Scientist: How does a binder grip a site where a small nonpolar patch lies among glutamates, glutamines and an asparagine, all well suited to water? The target is the 50S ribosomal protein L7ae-like protein from Eubacteriaceae, and the binder is a nanobody.

Target sequence: MLKSFDANTIVVGTRQTVKMIKKDKVSRVYIAKDCDEPIQQRIANLCEEHGIEIEQVDTMEELGEAAGIERKTAAVAKLK

Starting nanobody: QVQLVESGGGSVQAGGSLRLSCAASGNTSILRVMGWFRQGPGKEREGVASILIRLNMTYYTDSVKGRFTISQDNAKNTIYLQMNSLKPEDTAMYFCAGLKKIVQGWYRPEYYDYWGRGTQVTVSS

The predicted pose of the binder on its target:
């Protein structure tokens, strides 16, 4: 089971994750196994291109709970 | 040029386990994705599991989640499929496949560049 993140160390959501990867501000990405396949492909390609470690979590619900939000999310980025 | 060779198939009773191996040889550094497909009697080839080699991300078709685990040993250029809690409907020829780029549709056999010859898995009730 994924433990909760420190809210001050992350950004939440696909859009914010992509934005921060492109700014070279991300140290690790977490992605939900049950999110849409195009989202998984986009995030995987970016992580490979930028040399960022990526970790899969089981569900968007679990990832959302770990990120401290009241709804599911496909991705969370841990900031440098 | 990449060659893929599967091993580990066989016959087992329902509820049993098998572990498949797929050794890659040749210019293996070009592979981004490797995966397992299967084709049962009278059925089309379907995706079972895949792994993004450099990222170690894994994907599974719904019918095998919780029962099958794909993994890799990079030192041996080999991927594995650990199959637990096997059911008669898992009976199929299992194929190893390799893909040079990360694309949407890991489960689509038409996207894969390289194929092994397959190994038979038979699960009796």
């Amino acid at each position: 089971m994924l433990k909760s993140f420190d809210a001050n160390t992350i950004v939440v959501g696909t859009r914010q994750t992509v934005k921060m990867i492109k700014k070279d501000k991300v140290s690790r990405v977490y992605i939900a196994k049950d999110c849409d396949e195009p989202i998984q492909q986009r995030i995987a390609n970016l992580c490979e291109e930028h040399g960022i470690e990526i970790e899969q979590v089981d569900t968007m619900e679990e990832l959302g709970e770990a990120a401290g939000i009241e709804r599911k999310t496909a991705a969370v980025a841990k900031l440098k | 040029q990449v060659q893929l060779v599967e091993s580990g198939g066989g016959s087992v009773q329902a509820g049993g386990s098998l572990r498949l191996s797929c050794a890659a040889s040749g210019n293996t550094s070009i592979l981004r994705v490797m995966g397992w497909f299967r084709q049962g009697p009278g059925k089309e080839r379907e995706g079972v599991a895949s792994i993004l080699i450099r990222l170690n991300m894994t994907y599974y078709t719904d019918s095998v989640k919780g029962r099958f685990t794909i993994s890799q040993d990079n030192a041996k250029n080999t991927i594995y499929l650990q199959m637990n809690s096997l059911k008669p409907e898992d009976t199929a020829m299992y194929f190893c496949a390799g893909l040079k780029k990360i694309v949407q549709g890991w489960y689509r056999p038409e996207y894969y560049d390289y194929w092994g010859r397959g190994t038979q898995v038979t699960v009796s009730s």

Colleague: Numbering runs sequentially along each chain, with no antibody scheme. In the binder's CDR2 loop, Leu55 lies against the target's Ala44, Cys47, Glu48 and Ile54, where a helix meets a strand. Arg32 in CDR1 forms a salt bridge with Glu48, while CDR3 reaches along the helix to Glu37 and Pro38. All structures and outcomes here are computed predictions, not laboratory measurements.

Scientist: Each variant is compared with the best design so far, the template. What would you expect L55F to do to binding?

Colleague: Probably strengthen it greatly. Phe55 meets the same four target residues as leucine, so I infer that its broad ring fills the patch better. The binder's Arg54 also gains a salt bridge to Glu48, although backbone hydrogen bonds from Thr58 and Gly105 are lost. This becomes the template.

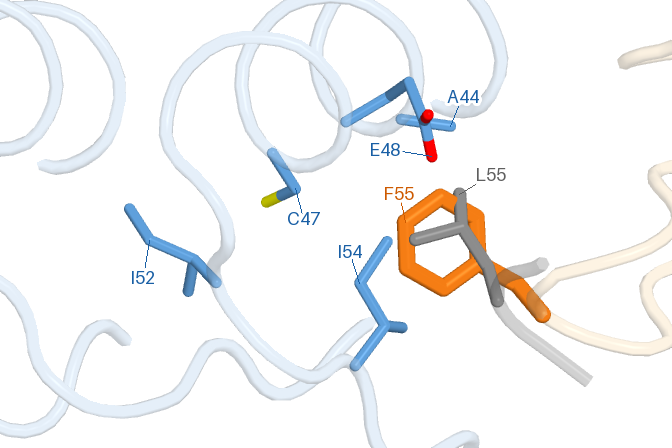
L55F beside target Ala44, Cys47, Glu48 and Ile54, with the old side chain gray, the new one orange and target residues blue. The close-ups each come from a single predicted structure, whose polar contacts are dashed; the description keeps to bonds found in a majority of the models.

Scientist: Could R32K+F55L+K101E boost affinity?

Colleague: No, it likely reduces it sharply, and no reliable binding pose emerges. The variant gives up the Phe55 ring and the arginine paired with Glu48, and replaces a CDR3 lysine that grazes the target's Asn45. Adding glutamate near an acidic surface may hurt, but the three effects cannot be separated.

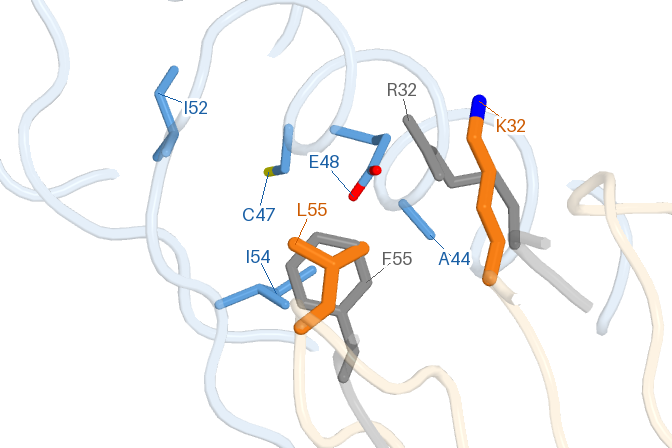
F55L and R32K near target Ala44, Cys47, Glu48 and Ile54.

Scientist: What is the impact of L52A on binding strength?

Colleague: Predicted strength decreases greatly. The binder's Leu52, in CDR2, only brushes the target's Ala44. Alanine keeps no consistent contact, and the binder's Met57 now rests on Ala44. These small changes do not explain so large a loss.

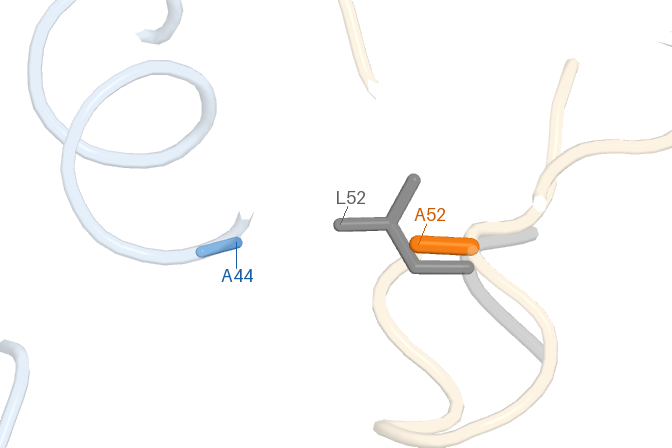
L52A near target Ala44.

Scientist: What should I expect from R32L+Y59L+K101S?

Colleague: Probably much weaker binding, with no dependable placement on the target. In the template, Tyr59 of CDR2 lies across the target's Glu37, Gln40 and Gln41 and hydrogen-bonds to Gln40. Leucine has neither its ring nor its hydroxyl, and Leu32 cannot form a salt bridge. Either loss could matter, as could removing Lys101.

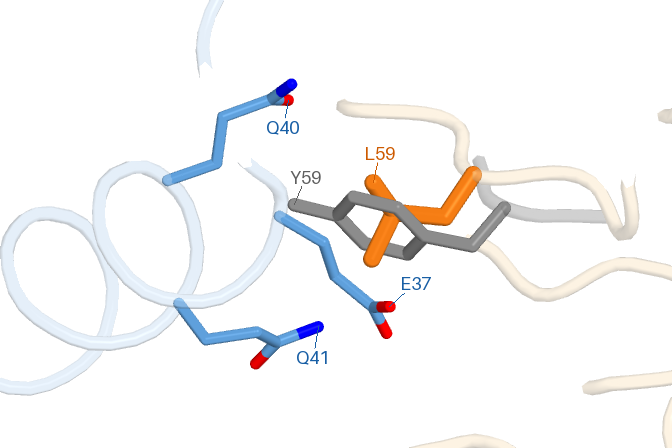
Y59L near target Glu37, Gln40 and Gln41.

Scientist: Could L52M tighten binding?

Colleague: No, it likely loosens it a great deal. Yet Met52 sits against the target's Gln41 and Ala44, making more contact than leucine, and the binder's Ile102 gains a backbone hydrogen bond to Asn45. The contacts leave this result unexplained: touching more of the target is no guarantee of improvement.

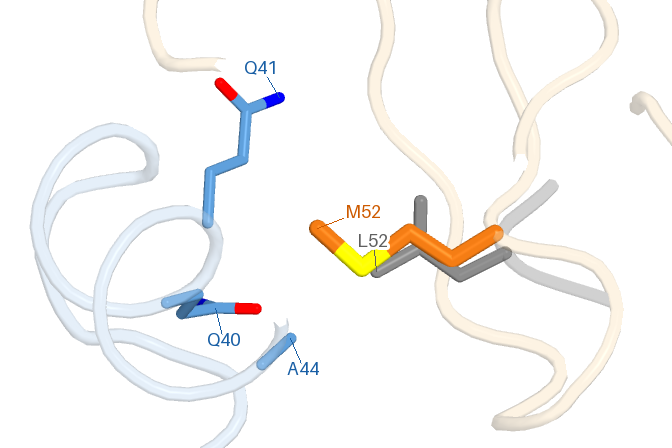
L52M near target Gln40, Gln41 and Ala44.

Scientist: How does F55I affect binding strength?

Colleague: It falls steeply in the prediction, and the pose becomes uncertain. Isoleucine is still hydrophobic, but it is smaller and branches close to the backbone. Since leucine also trails phenylalanine, the patch between the target's Ala44 and Ile54 seems to need size and shape as well as a nonpolar partner.

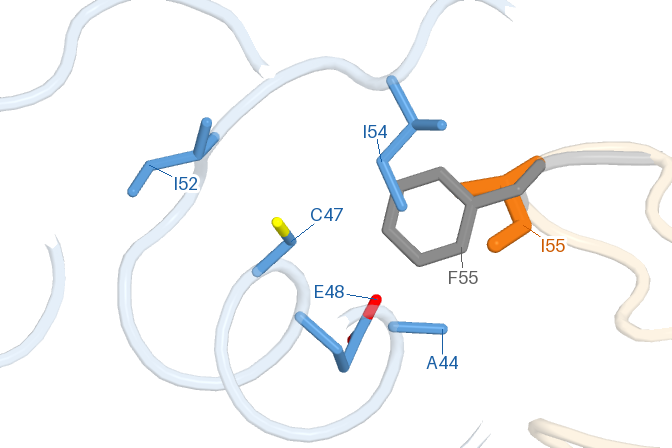
F55I, laid onto the template's pose, near target Ala44, Cys47, Glu48 and Ile54.

Scientist: What would R32Y+I102Y+Q104F do?

Colleague: Probably weaken binding severely, leaving no trustworthy pose. Tyr32 gives up the charge that pairs with Glu48. In CDR3, rings replace Ile102, which fits against the target's Gln41, Ala44 and Asn45, and Gln104, which rests on Pro38. They may crowd the helix, though no single edit can be blamed.

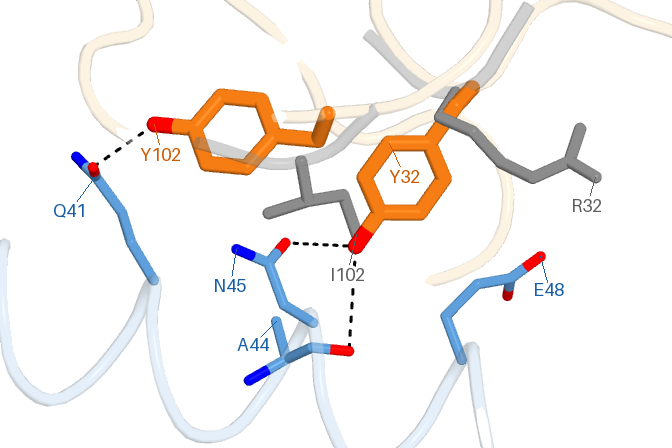
I102Y and R32Y near target Gln41, Ala44, Asn45 and Glu48.

Scientist: Could V103K+Q104I raise affinity?

Colleague: Yes, it likely does, and both edits enter the template. The contacts stay the same: Lys103 skims the target's Gln41 as valine does, and Ile104 takes over on Pro38. Isoleucine may suit proline's nonpolar ring better than glutamine, and lysine may suit the acidic surroundings, but neither is tested alone.

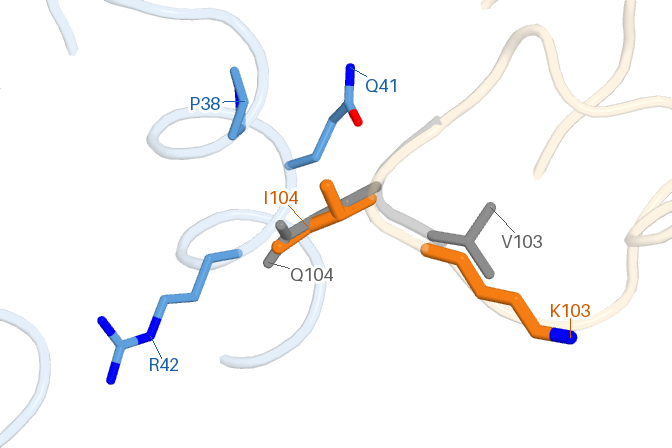
Q104I and V103K near target Pro38, Gln41 and Arg42.

Scientist: Tell me the effect of R32K+F55L.

Colleague: Expected binding strength decreases sharply, and the binder has no well-defined pose. Lys101 is intact this time, so the pair is damaging without K101E. Lysine keeps the positive charge facing Glu48, and the earlier single edits make the lost Phe55 ring my main suspect.

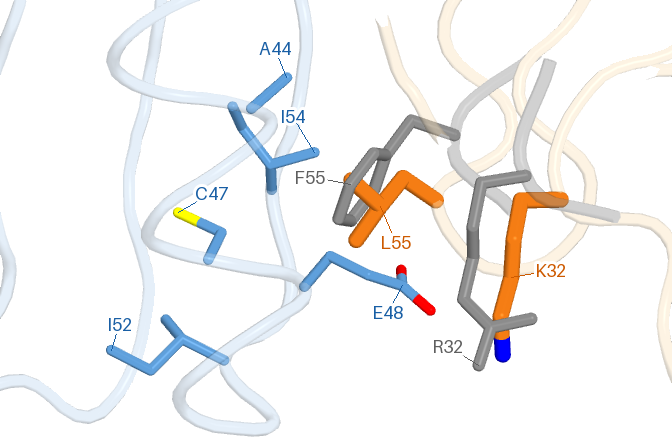
F55L and R32K beside target Ala44, Cys47, Glu48 and Ile54.

Scientist: What do you expect of L52F+F55Y+Y59R?

Colleague: Probably far weaker binding. The pose is too uncertain to show new contacts. Phe52 adds bulk where leucine grazes Ala44, Tyr55 brings a hydroxyl to a largely nonpolar patch, and Arg59 replaces the ring lying on the target's helix with a flexible, charged chain. Any of these could upset the fit of CDR2.

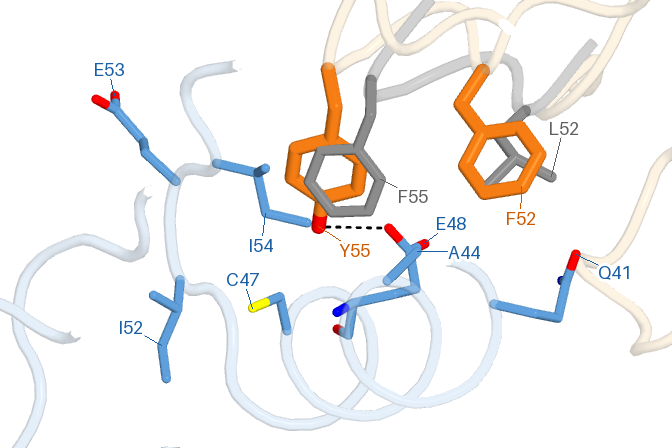
F55Y and L52F near target Gln41, Ala44, Cys47, Glu48 and Ile54.

Scientist: Could L52R+Y59F+Y111N boost binding?

Colleague: Yes, it likely does, and all three join the template. Where leucine hardly reaches the target, Arg52 lies on Ala44, hydrogen-bonds to Gln41 and Asn45, and forms a salt bridge with Glu48. Its long stem and charged tip appear well matched to that polar helix face. Phe59 keeps tyrosine's packing without the hydrogen bond to Gln40, and position 111 in CDR3 makes no lasting contact before or after.

The pose also shifts: the binder's Arg32 leaves Glu48, Thr58 regains its backbone hydrogen bond to Gln56, and Ile104 replaces Ile102 against Gln41. Arg52 is a plausible source of the gain, but it is not isolated here.

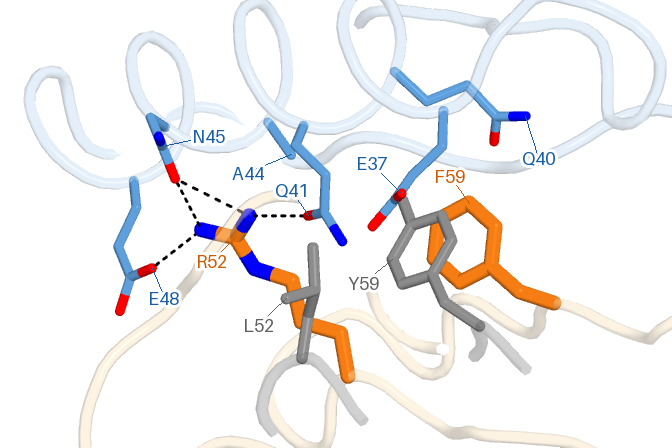
Y59F and L52R near target Glu37, Gln40, Gln41, Ala44, Asn45 and Glu48.

Scientist: What impact does I102V have?

Colleague: Predicted binding strength is essentially unaffected, so the template keeps isoleucine. In this pose, either side chain only brushes the target's Gln41 and Asn45, which may be why losing a methyl group matters little.

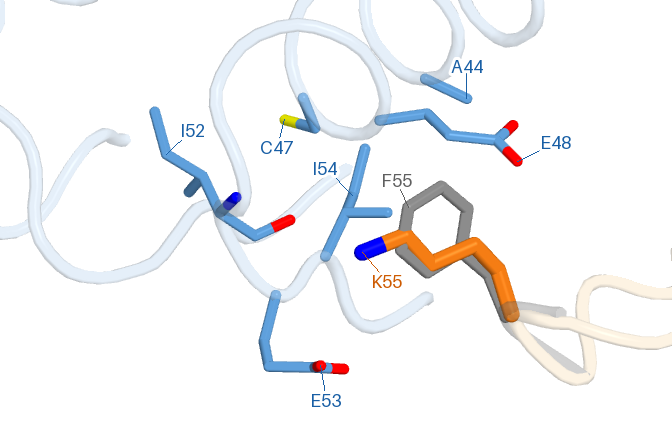
F55K, laid onto the template's pose, near target Ala44, Cys47, Glu48 and Ile54.

Scientist: And F55K+I104K, which comes just before I102V, on the same template: what would it do?

Colleague: Probably weaken binding drastically, with no credible pose. Phe55 covers the patch around the target's Cys47 and Ile54, while Ile104 lies on Pro38 and Gln41. Burying a charge at either place is presumably costly, even on a site rich in glutamate.

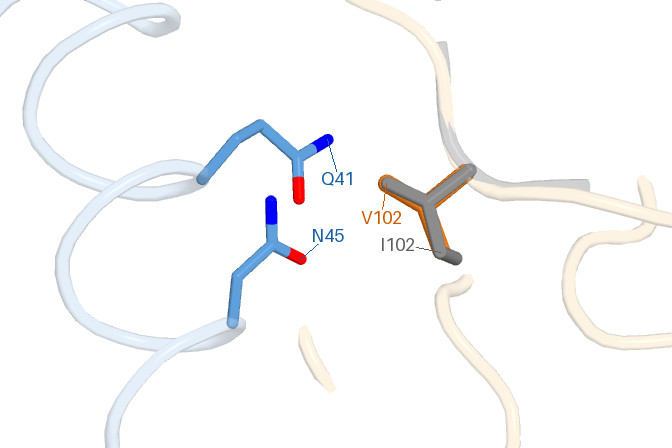
I102V near target Gln41 and Asn45.

Scientist: Could R54Y+I104V improve affinity?

Colleague: No, it likely reduces it. In the template, Arg54 of CDR2 forms a salt bridge with the target's Glu53, whereas tyrosine leans on Glu48 with no charge to offer. Val104 still meets Pro38 and Gln41, but with less nonpolar surface. Either change could account for the loss.

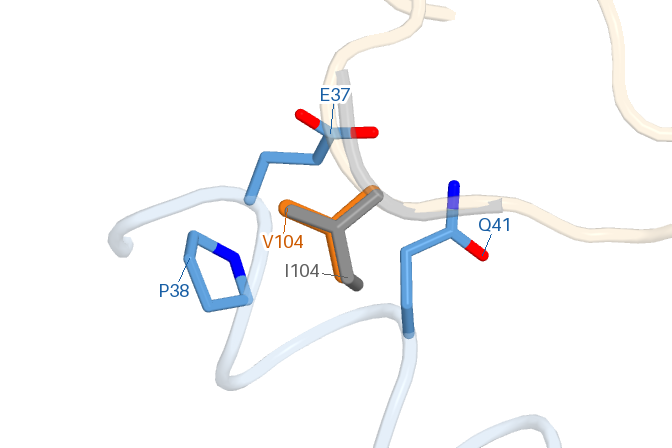
I104V near target Glu37, Pro38 and Gln41.

Scientist: How does R32K+R52L+I104Q change binding strength?

Colleague: It decreases in the prediction. Leu52 gives up arginine's polar network, and Gln104 keeps Pro38 but no longer packs against Gln41. The binder's Thr58, Gly105 and Trp106 lose their backbone hydrogen bonds to the target. Lys32 and Arg54 both pair with Glu48, so supplying that glutamate with a positive partner is apparently not enough.

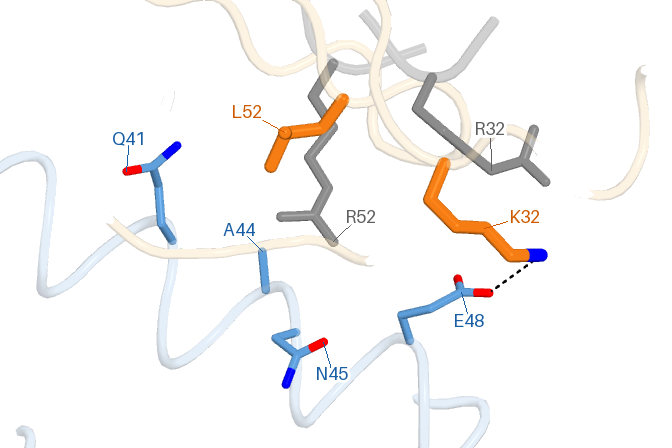
R52L and R32K near target Gln41, Ala44, Asn45 and Glu48.

Scientist: What would you expect from F55V+I102F+I104K?

Colleague: Probably much weaker binding. Val55 gains a main-chain hydrogen bond with the target's Ile54 but loses Ala44, as does Met57. Phe102 settles against Gln41, while Lys104 leaves Pro38 and Gln41, and Phe59 comes off Glu37. The lost packing seems to outweigh the additions.

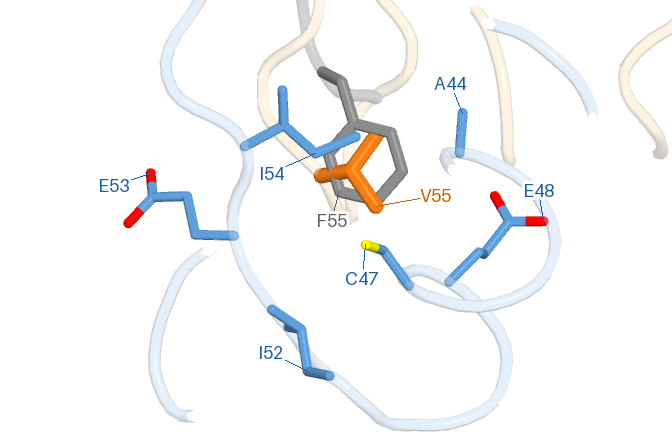
F55V near target Ala44, Cys47, Glu48 and Ile54.

Scientist: Could R52L+I102V+I104Q strengthen binding?

Colleague: No, it likely weakens it greatly. Leu52 again merely grazes Ala44, Gln104 slips off Pro38, and Gly105 and Trp106 lose their hold on the target's Glu37. Val102 meets Asn45 and Arg32 returns to Glu48, apparently without compensating. I102V is about neutral alone, which points toward the other two edits, although effects need not add up simply.

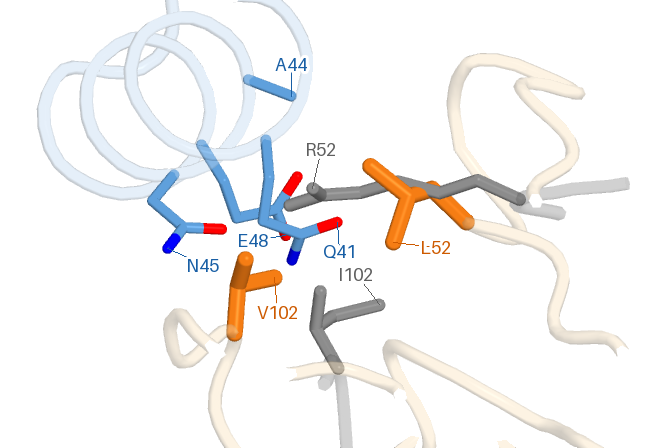
R52L and I102V near target Gln41, Ala44, Asn45 and Glu48.

Scientist: Which design is best overall?

Colleague: The one carrying L52R+L55F+Y59F+V103K+Q104I+Y111N. It is predicted to bind far better than the starting nanobody, with a confidently modelled interface.

Final sequence: QVQLVESGGGSVQAGGSLRLSCAASGNTSILRVMGWFRQGPGKEREGVASIRIRFNMTFYTDSVKGRFTISQDNAKNTIYLQMNSLKPEDTAMYFCAGLKKIKIGWYRPENYDYWGRGTQVTVSS

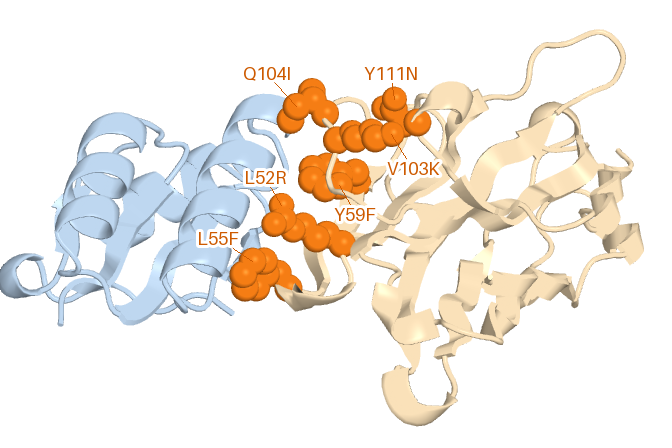
The final complex, with the target pale blue, the binder pale orange and the side chains that differ from the start as orange spheres.

Scientist: So what does this target want from a binder?

Colleague: The predictions favor a CDR2 that combines nonpolar packing with well-placed charges. The clearest preference is phenylalanine at binder position 55, over the target's Ala44, Cys47, Glu48 and Ile54. Combined edits support Arg52 reaching Gln41, Asn45 and Glu48, Arg54 pairing with Glu53, and an aromatic ring at 59 across Glu37, Gln40 and Gln41. The binder's Met57 and Thr58 extend the grip to the strand at Gln56.

In CDR3, the favored design sets a nonpolar Ile104 on Pro38, with the backbone of Gly105 and Trp106 hydrogen-bonding to Glu37, while position 102 accepts isoleucine or valine. The predictions disfavor smaller aliphatic residues at 55, alanine or methionine at 52 and, on the evidence of combined edits only, lysine at 55 or 104. Positive charge seems most useful where it can reach a glutamate without displacing a nonpolar contact.